How does an antibody grip a surface where arginines and acidic side chains lie among small hydrophobic patches? Covering the patches can also strip water from nearby charges, which then need new partners. This is the problem posed by ArlR, a DNA-binding response regulator from Bacillales.

Target sequence, possibly a single domain: GSKDIIDVNGITIDKNAFKVTVNGAEIELTKTEYDLLYLLAENKNHVMQREQILNHVWGYNSEVETNVVDVYIRYLRNKLKPYDRDKMIETVRGVGYVIR

Starting antibody Fv: VH: QVQLVQSGAEVRKPGASVTVSCKTSGYTITNLFLVWVRQAPGQGLEWMGVIDADEGEAYFAQKFKGRVTLTRDTSTSTVFMELSSLRSDDTAIYYCARLGKIIGSSENIYVMGFWGQGTLVTVSS VL: DIVMTQSPLSLPVTPGEAASISCRSSQSHPEDLVPDLLDWYLQKPGQSPQLLIYLLSNRFTGVPHRFSGSGSGTEFTLKISRVEAEDVGVYYCMQDLSGLTFGQGTKVEIK

In silico complex, binder last:
């Protein structure tokens, strides 16, 4: 259905195919990077706290520290940068991250 | 000219609640957050929480969860911070600050560039 | 819990003298994070805090060039190349790591 495709800032996320494309070109993401991008895109314009992101992507009782969220945001930005889409992920100081 | 104007000084007894308002004026209202920071007499700065001015959603420092409520009135561009179950060690100057994008910059980063004048809240018996 | 530790806590200076304020984070930023999550603020006597430096080394609008910021990992420095009388006040570092954490402040005063 329509919920299986998210289009944000020229990035197409296909939920059923676990596929991300920009202008027809597939962006190769790890499972964690995909889950992170999907979470932010699904919650467009809603700032996701670092702890919320950790819980949704790494699980509620994860022993992973919240700074891993910042690391994966950087990985995601690096993979989006060749397509000039890295800046769509915004840092909100004291809160977390958002896609506008 | 971004300005944040806070409500006047308050005096309360322990166990009461207090509300401090912060009215924003100026431009560049989109994607705007209001941060609350307090400063006890002779002490440093302590973050309390932040509210998304567009969505109304609030986020709190762990120390203040359950005692602080942040709300906003979009028609007046005003944010309200309510602190409940007041104790004497809540005596402080309470500041609001604008967490927003830097005007004239292409960076997608939010900074606390503009601060209110502060509101003294005194809690005494 | 994240702690930001400033040194010195009190810094008497002579006008025209250089000043250096250190800030240390109890939690490191990995090199590959958005690394510049550190700000510096000045609170002049009787005033609200004002932003001086954002994202490690960027001067905010209207901040004189005598202020500069640097650092990496857990160690950060604010330098004032030639202190002026108007620079007196308390300087705070602030880092965004699982919330906004301020240092305890460094009071700069004219001796």
């Amino acid at each position: 259905g329509s919920k299986d495709i998210i289009d944000v800032n020229g990035i197409t996320i296909d939920k059923n195919a676990f596929k991300v494309t920009v202008n027809g070109a597939e962006i190769e993401l790890t499972k964690t990077e995909y889950d992170l991008l999907y979470l932010l895109a699904e919650n467009k314009n809603h700032v996701m706290q670092r702890e919320q992101i950790l819980n949704h992507v790494w699980g509620y009782n994860s022993e992973v520290e919240t700074n891993v969220v910042d690391v994966y945001i950087r990985y995601l930005r690096n993979k989006l940068k060749p397509y000039d889409r890295d800046k769509m992920i915004e840092t909100v100081r004291g809160v977390g991250y958002v896609i506008r | 000219q971004v300005q944040l104007v806070q409500s006047g000084a308050e005096v309360r007894k322990p166990g009461a609640s207090v509300t401090v308002s912060c009215k924003t004026s100026g431009y560049t209202i989109t994607n705007l957050f209001l941060v609350w920071v307090r400063q006890a007499p002779g002490q440093g700065l302590e973050w309390m929480g932040v509210i998304d001015a567009d969505e109304g959603e609030a986020y709190f420092a762990q120390k203040f969860k359950g005692r602080v409520t942040l709300t906003r009135d979009t028609s007046t561009s005003t944010v309200f911070m309510e602190l409940s179950s007041l104790r004497s060690d809540d005596t402080a100057i309470y500041y609001c600050a604008r967490l927003g994008k830097i005007i004239g910059s292409s960076e997608n980063i939010y900074v606390m560039g503009f601060w209110g004048q502060g509101t003294l809240v005194t809690v005494s018996s | 819990d994240i702690v930001m530790t400033q040194s010195p806590l009190s810094l008497p200076v002579t006008p025209g003298e250089a000043a250096s304020i250190s800030c240390r984070s109890s939690q490191s930023h990995p090199e590959d994070l958005v690394p510049d999550l550190l700000d510096w603020y000045l609170q002049k006597p009787g005033q609200s805090p004002q932003l001086l430096i954002y994202l490690l080394s960027n001067r905010f609008t209207g901040v004189p060039h005598r202020f500069s910021g640097s650092g990496s990992g857990t160690e950060f420095t604010l330098k004032i190349s030639r202190v002026e009388a108007e620079d007196v006040g308390v300087y705070y570092c602030m880092q965004d790591l699982s919330g906004l954490t301020f240092g305890q402040g460094t009071k700069v005063e004219i001796k």

Antibody residues are marked HC (heavy chain) or LC (light chain) and numbered sequentially along each chain; unmarked residues belong to the target. All structures and binding effects here are a model's presumably reasonable guesses, not measurements. Each mutant is built from, and compared with, the best so far, called the working design.

Problem: Rate HC E55Y with LC L37V as positive, negative or null for predicted affinity.

Solution: Null, most likely. In CDR-H2, HC E55 only grazes N45 and H46, whereas tyrosine packs against N45 and hydrogen-bonds to it. In CDR-L1, position 37 loses its backbone hydrogen bond to R93. Elsewhere, HC E57 gains a bond to H46, while LC D96 loses its salt bridge to R50. Gains and losses may cancel, and the starting antibody remains the working design.

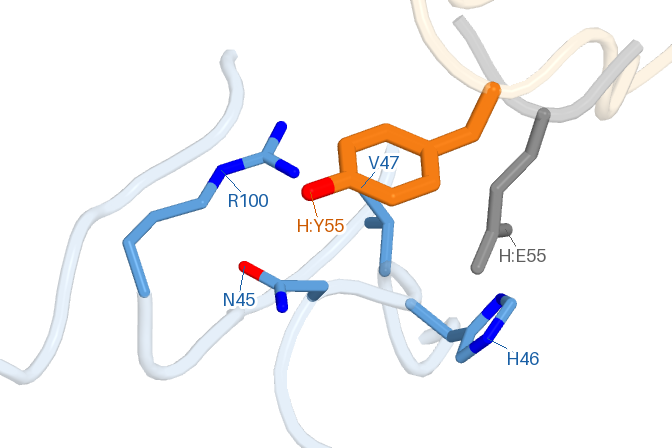
HC E55Y near N45, H46, V47 and R100, with the old side chain gray, the new one orange and target residues blue. Here and below, any dashes link polar atoms that lie close in one sampled model; the text follows the consensus of the predictions, so the two can differ.

Problem: Is the HC L99Y, HC I109D mutant predicted to bind better, worse or the same?

Solution: Worse. Both original CDR-H3 residues pack against R93, and HC I109 also against T91. The mutant cannot be placed reliably, so its contacts are unknown. Extra bulk or a buried charge could be responsible. Neither replacement is kept.

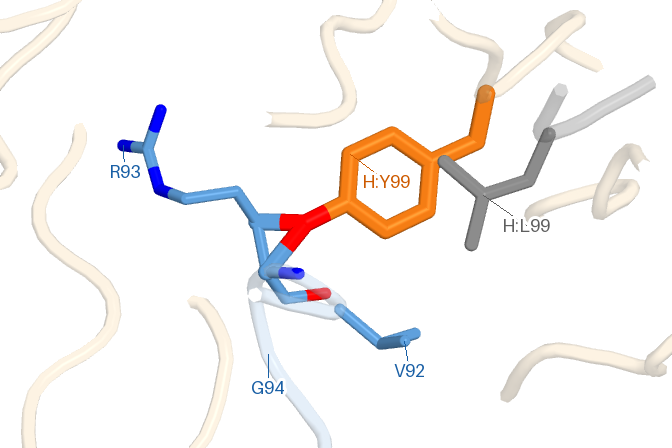
HC L99Y beside V92, R93 and G94.

Problem: What is the net predicted effect of HC L99D, LC V34D and LC S98Q?

Solution: A net loss in binding. HC L99 packs on R93, LC S98 in CDR-L3 hydrogen-bonds to T66, and LC V34 in CDR-L1 has no lasting contact. An aspartate near arginine might pair with it, but no dependable complex emerges to show this or single out a culprit. All are discarded.

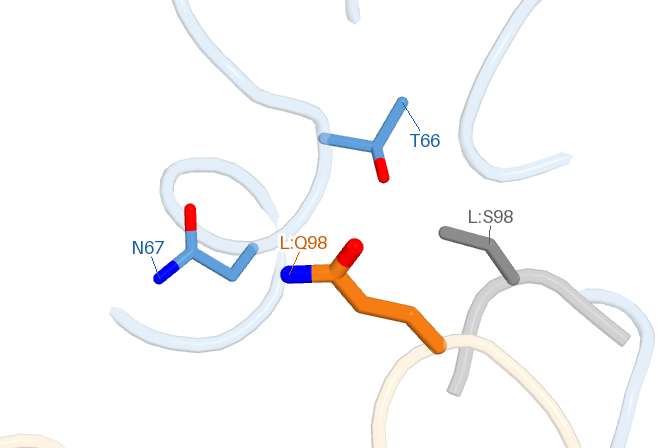
LC S98Q beside T66 and N67.

Problem: Rate HC N108I for predicted affinity.

Solution: Positive, most likely. This CDR-H3 asparagine hydrogen-bonds to the K87 backbone and rests against E90. Isoleucine keeps the E90 packing and forms a main-chain hydrogen bond with T91. Nearby, the HC G104 backbone bonds to K87, and HC E107 gains a salt bridge with R77. Beta-branched residues favor extended backbones, which may help the loop lie along the target's strand. This becomes the working design.

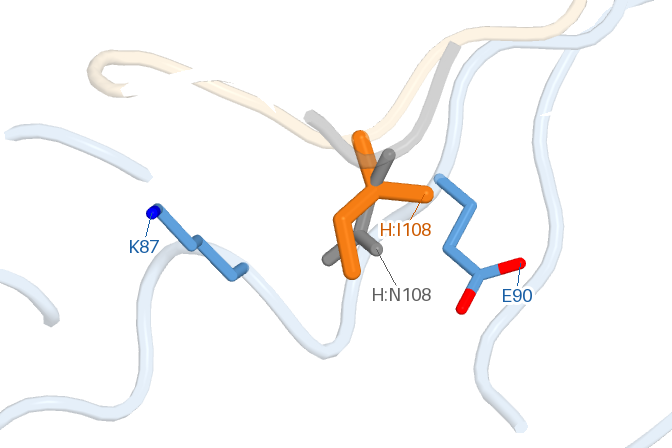
HC N108I beside K87 and E90.

Problem: Is the HC I108M, LC L33G, LC L55F mutant predicted to bind better, worse or the same?

Solution: Much worse. HC I108 lies against E90 and T91, while LC L33 in CDR-L1 brushes V71 and LC L55 in CDR-L2 brushes R93. The mutant's position on the target is uncertain. Methionine and glycine may loosen their loops, or phenylalanine may crowd its neighbors. The working design stands.

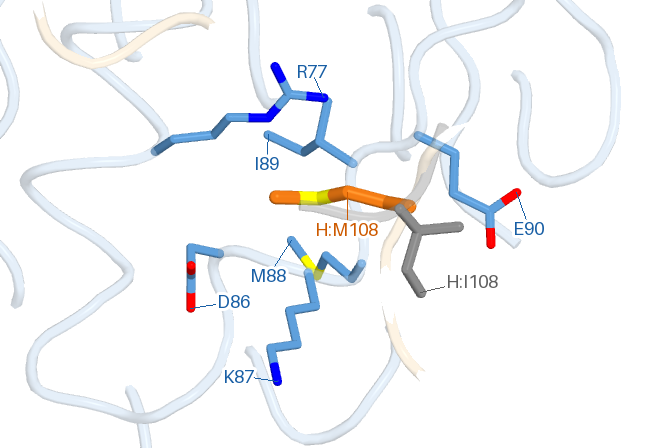
HC I108M among R77, D86, K87, M88, I89 and E90.

Problem: What is the net predicted effect of HC G104W with HC I108N?

Solution: A large net loss. The restored asparagine regains its bond to the K87 backbone but gives up the pairing with T91. Tryptophan loses the glycine's backbone bond to K87 and finds no stable contact, and HC E107 lets go of R77 and T91. Undoing the isoleucine probably explains part of the loss, and a bulky ring may also distort CDR-H3. Both are dropped.

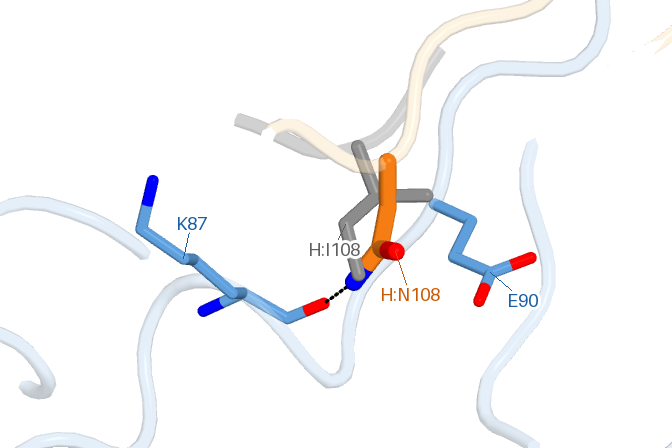
HC I108N beside K87 and E90.

Problem: Rate HC V111G, LC L33P and LC P35S together for predicted affinity.

Solution: Strongly negative, most likely. The original residues, in CDR-H3 and CDR-L1, only skim R93, V71 and R74, respectively, so their contacts explain little, and the mutant yields no trustworthy complex. Adding glycine and moving a proline alter backbone freedom, which could reshape both loops. None is retained.

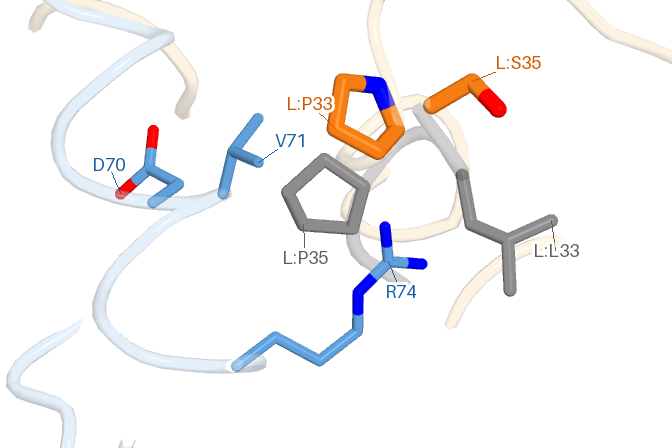
LC L33P and LC P35S near D70, V71 and R74.

Problem: Is the HC N31R, LC L100N mutant predicted to bind better, worse or the same?

Solution: Worse. In CDR-H1, HC N31 hydrogen-bonds to R100. Arginine reaches the N45 backbone instead, but sets its positive charge against that of R100. In CDR-L3, asparagine keeps the leucine's packing on G94 and adds a bond to its backbone, while LC D96 stops packing on R93. Repulsion or reduced hydrophobic burial may outweigh the new bonds. The working design is unchanged.

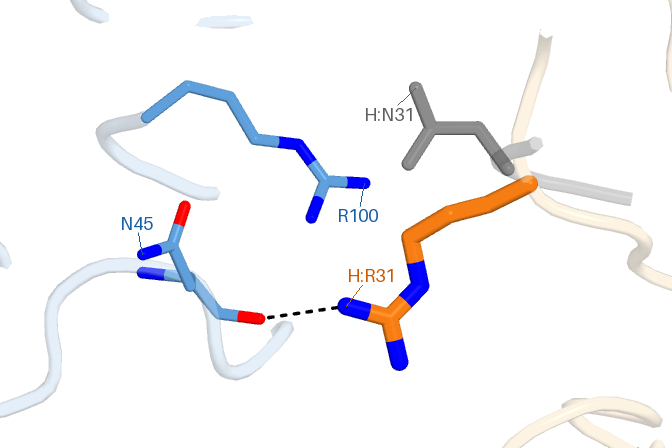
HC N31R beside N45 and R100.

Problem: What is the net predicted effect of HC L99I?

Solution: A large net loss. Both isomers pack on R93, yet hydrogen bonds vanish elsewhere: HC N31 to R100, HC G104 to K87 and HC E107 to T91. Leucine's exact shape may support the base of CDR-H3, which would also fit the losses in mutants carrying tyrosine or aspartate here. Leucine stays.

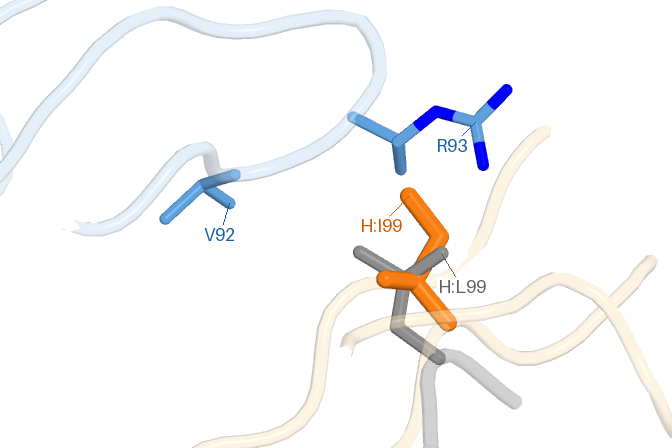
HC L99I beside V92 and R93.

Problem: Rate HC N31E, HC F33K and LC M94G together for predicted affinity.

Solution: Strongly negative, most likely. HC N31 bonds to R100, HC F33 in CDR-H1 covers V47 and V92, and LC M94 in CDR-L3 just reaches R93. The model cannot settle on a placement for this mutant. Glutamate could suit R100, but lysine is a poor cover for valines and glycine may leave a cavity. The set is discarded.

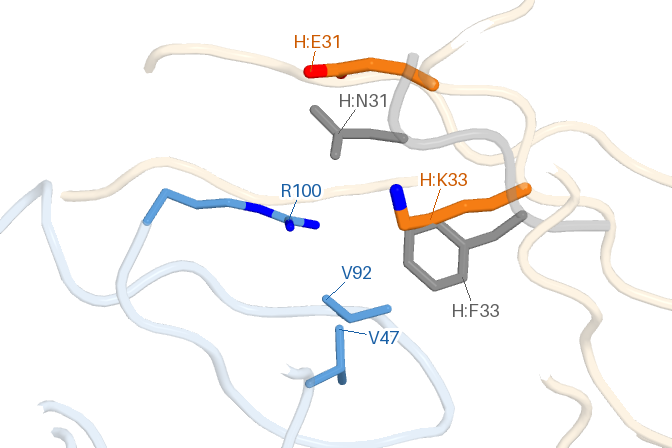
HC F33K and HC N31E near V47, V92 and R100.

Problem: Is the HC Y110F, LC D32G mutant predicted to bind better, worse or the same?

Solution: Much worse. In CDR-H3, phenylalanine preserves the packing on E90 and V92 and the main-chain bond with T91, but lacks the hydroxyl that bonds to E90. In CDR-L1, glycine loses the aspartate's hydrogen bond to Y75. HC E107 also releases T91. Either missing polar group could matter, and both original residues stay.

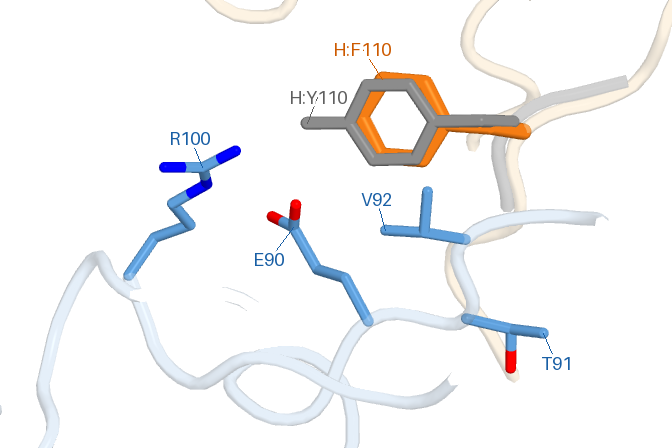
HC Y110F among E90, T91, V92 and R100.

Problem: What is the net predicted effect of HC E107Q, LC L33I and LC S98E?

Solution: A large net gain. In CDR-H3, glutamine trades the R77 salt bridge for a hydrogen bond, still packing on R77 and bonding to T91. Where LC L33 only brushed V71, isoleucine packs against V71, R74 and Y75. LC E98 loses the serine's bond to T66 and retains only slight contact. Better helix coverage and an amide that is cheaper to bury are plausible causes, though no replacement is tested alone. All three enter the working design.

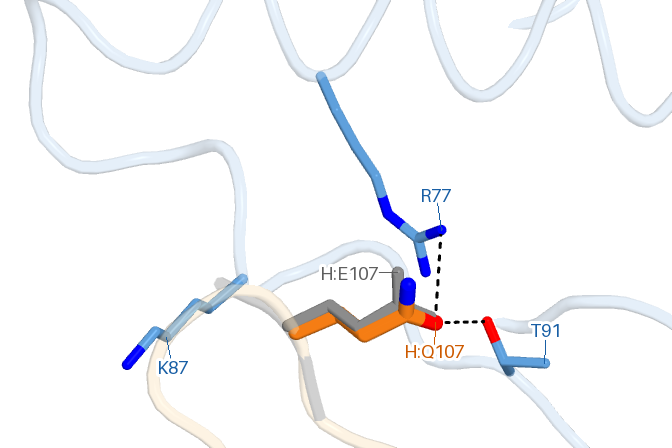
HC E107Q beside R77, K87 and T91.

Problem: Rate HC S106D with LC D32E for predicted affinity.

Solution: Positive, most likely. HC S106 in CDR-H3 merely grazes D86 and K87, whereas aspartate forms a salt bridge with R74. The longer LC E32 packs against that same arginine, which LC D32 now hardly reaches. LC Q27 and LC H29 also gain hydrogen bonds to T66 and N67, respectively. Approaching R74 with acidic residues from both chains may steady the interface. The pair is carried forward.

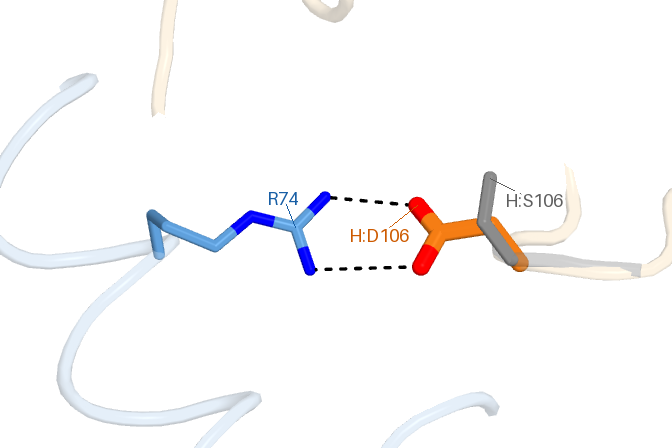
HC S106D beside R74.

Problem: Is the HC Q107R, HC I108L, LC L97I mutant predicted to bind better, worse or the same?

Solution: Much worse. Arginine gives up the glutamine's bonds to R77 and T91 and brings positive charge close to R77. HC L108 keeps the isoleucine's contacts. In CDR-L3, LC I97 retains the backbone bond to R50 and packing on N67 but leaves T66. HC K101 gains a salt bridge to E90, while bonds to H46 and K87 disappear elsewhere. Repulsion is a likely contributor, though it is not isolated. None is kept.

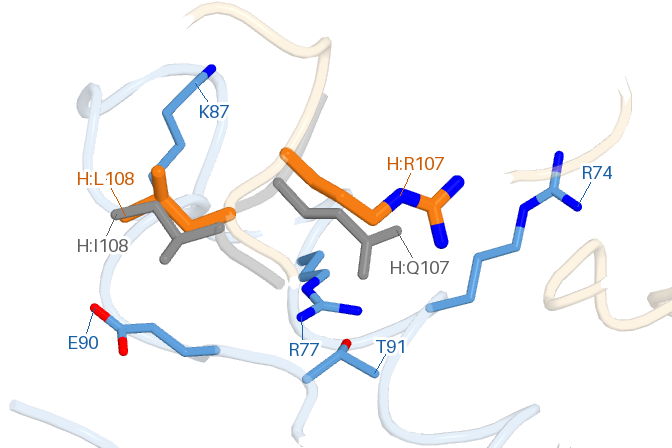
HC I108L and HC Q107R among R74, R77, K87, E90 and T91.

Problem: What is the net predicted effect of LC L97N?

Solution: A net loss. The backbone bond to R50 survives, but the leucine's packing on T66 and N67 goes, as do the links from HC D106 to R74 and LC Q27 to T66. Even beside polar residues, a nonpolar side chain of suitable shape seems useful. Leucine is retained.

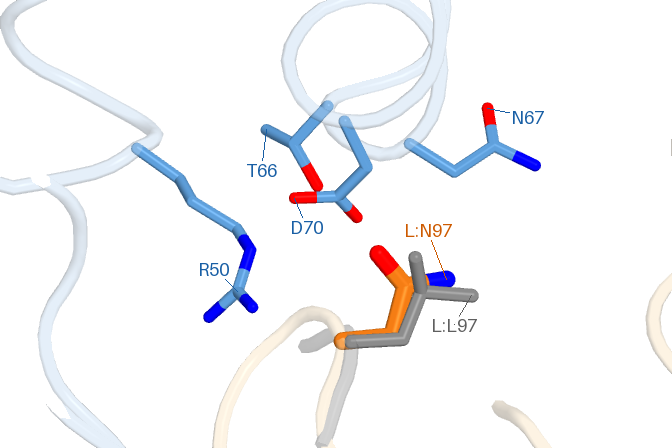
LC L97N among R50, T66, N67 and D70.

Problem: Rate LC L100R for predicted affinity.

Solution: Strongly negative, most likely. Leucine rests on G94, whereas arginine reaches the E65 backbone and the antibody shifts on the target. HC E55 loses H46, HC D106 loses R74 and LC Q27 loses T66. Together with the earlier asparagine mutant, this suggests a preference for a nonpolar residue here. The replacement is dropped.

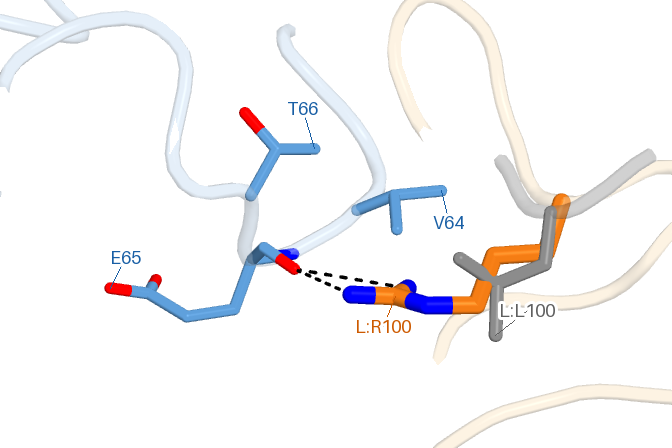
LC L100R near V64, E65 and T66, with the old antibody laid onto the new pose.

The best design overall carries HC S106D, HC E107Q, HC N108I, LC D32E, LC L33I and LC S98E. It is predicted to bind far better than the starting antibody, with a confidently modelled interface.

Final sequence: VH: QVQLVQSGAEVRKPGASVTVSCKTSGYTITNLFLVWVRQAPGQGLEWMGVIDADEGEAYFAQKFKGRVTLTRDTSTSTVFMELSSLRSDDTAIYYCARLGKIIGSDQIIYVMGFWGQGTLVTVSS VL: DIVMTQSPLSLPVTPGEAASISCRSSQSHPEEIVPDLLDWYLQKPGQSPQLLIYLLSNRFTGVPHRFSGSGSGTEFTLKISRVEAEDVGVYYCMQDLEGLTFGQGTKVEIK

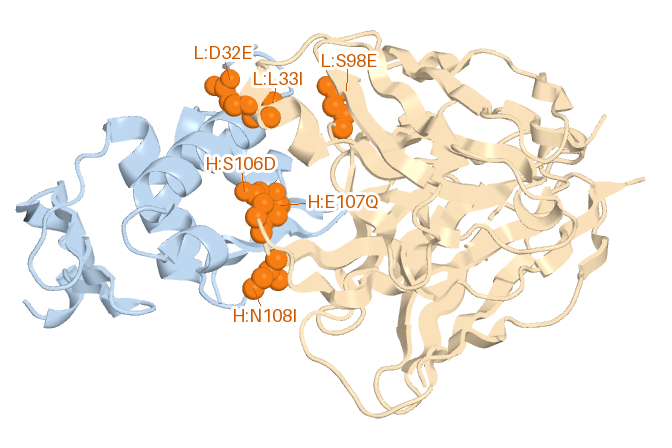
The whole final complex, with the target pale blue, the antibody pale orange and side chains that differ from the start as orange spheres.

What does this target want? The predictions favor a CDR-H3 whose backbone pairs with T91 and R93, with isoleucine at HC 108, a tyrosine at HC 110 bonding to E90, and glycine at HC 104 near K87. They favor acidic partners for exposed arginines: HC D106 and LC D36 for R74, LC D39 for R93, and LC D96 for R50 and R93. At R77, the neutral amide of HC Q107 serves. Nonpolar packing completes the modelled interface, with HC F33 over V47, V92 and V95, LC I33 against the helix bearing V71, LC L97 on T66 and N67, and LC L100 on G94.

The predictions disfavor polar replacements at LC 97 and LC 100, and even a change of branching at HC L99. With less certainty, since these changes came in combinations, they argue against positive charge beside R77 or R100 and against new glycines or prolines in the contacting loops.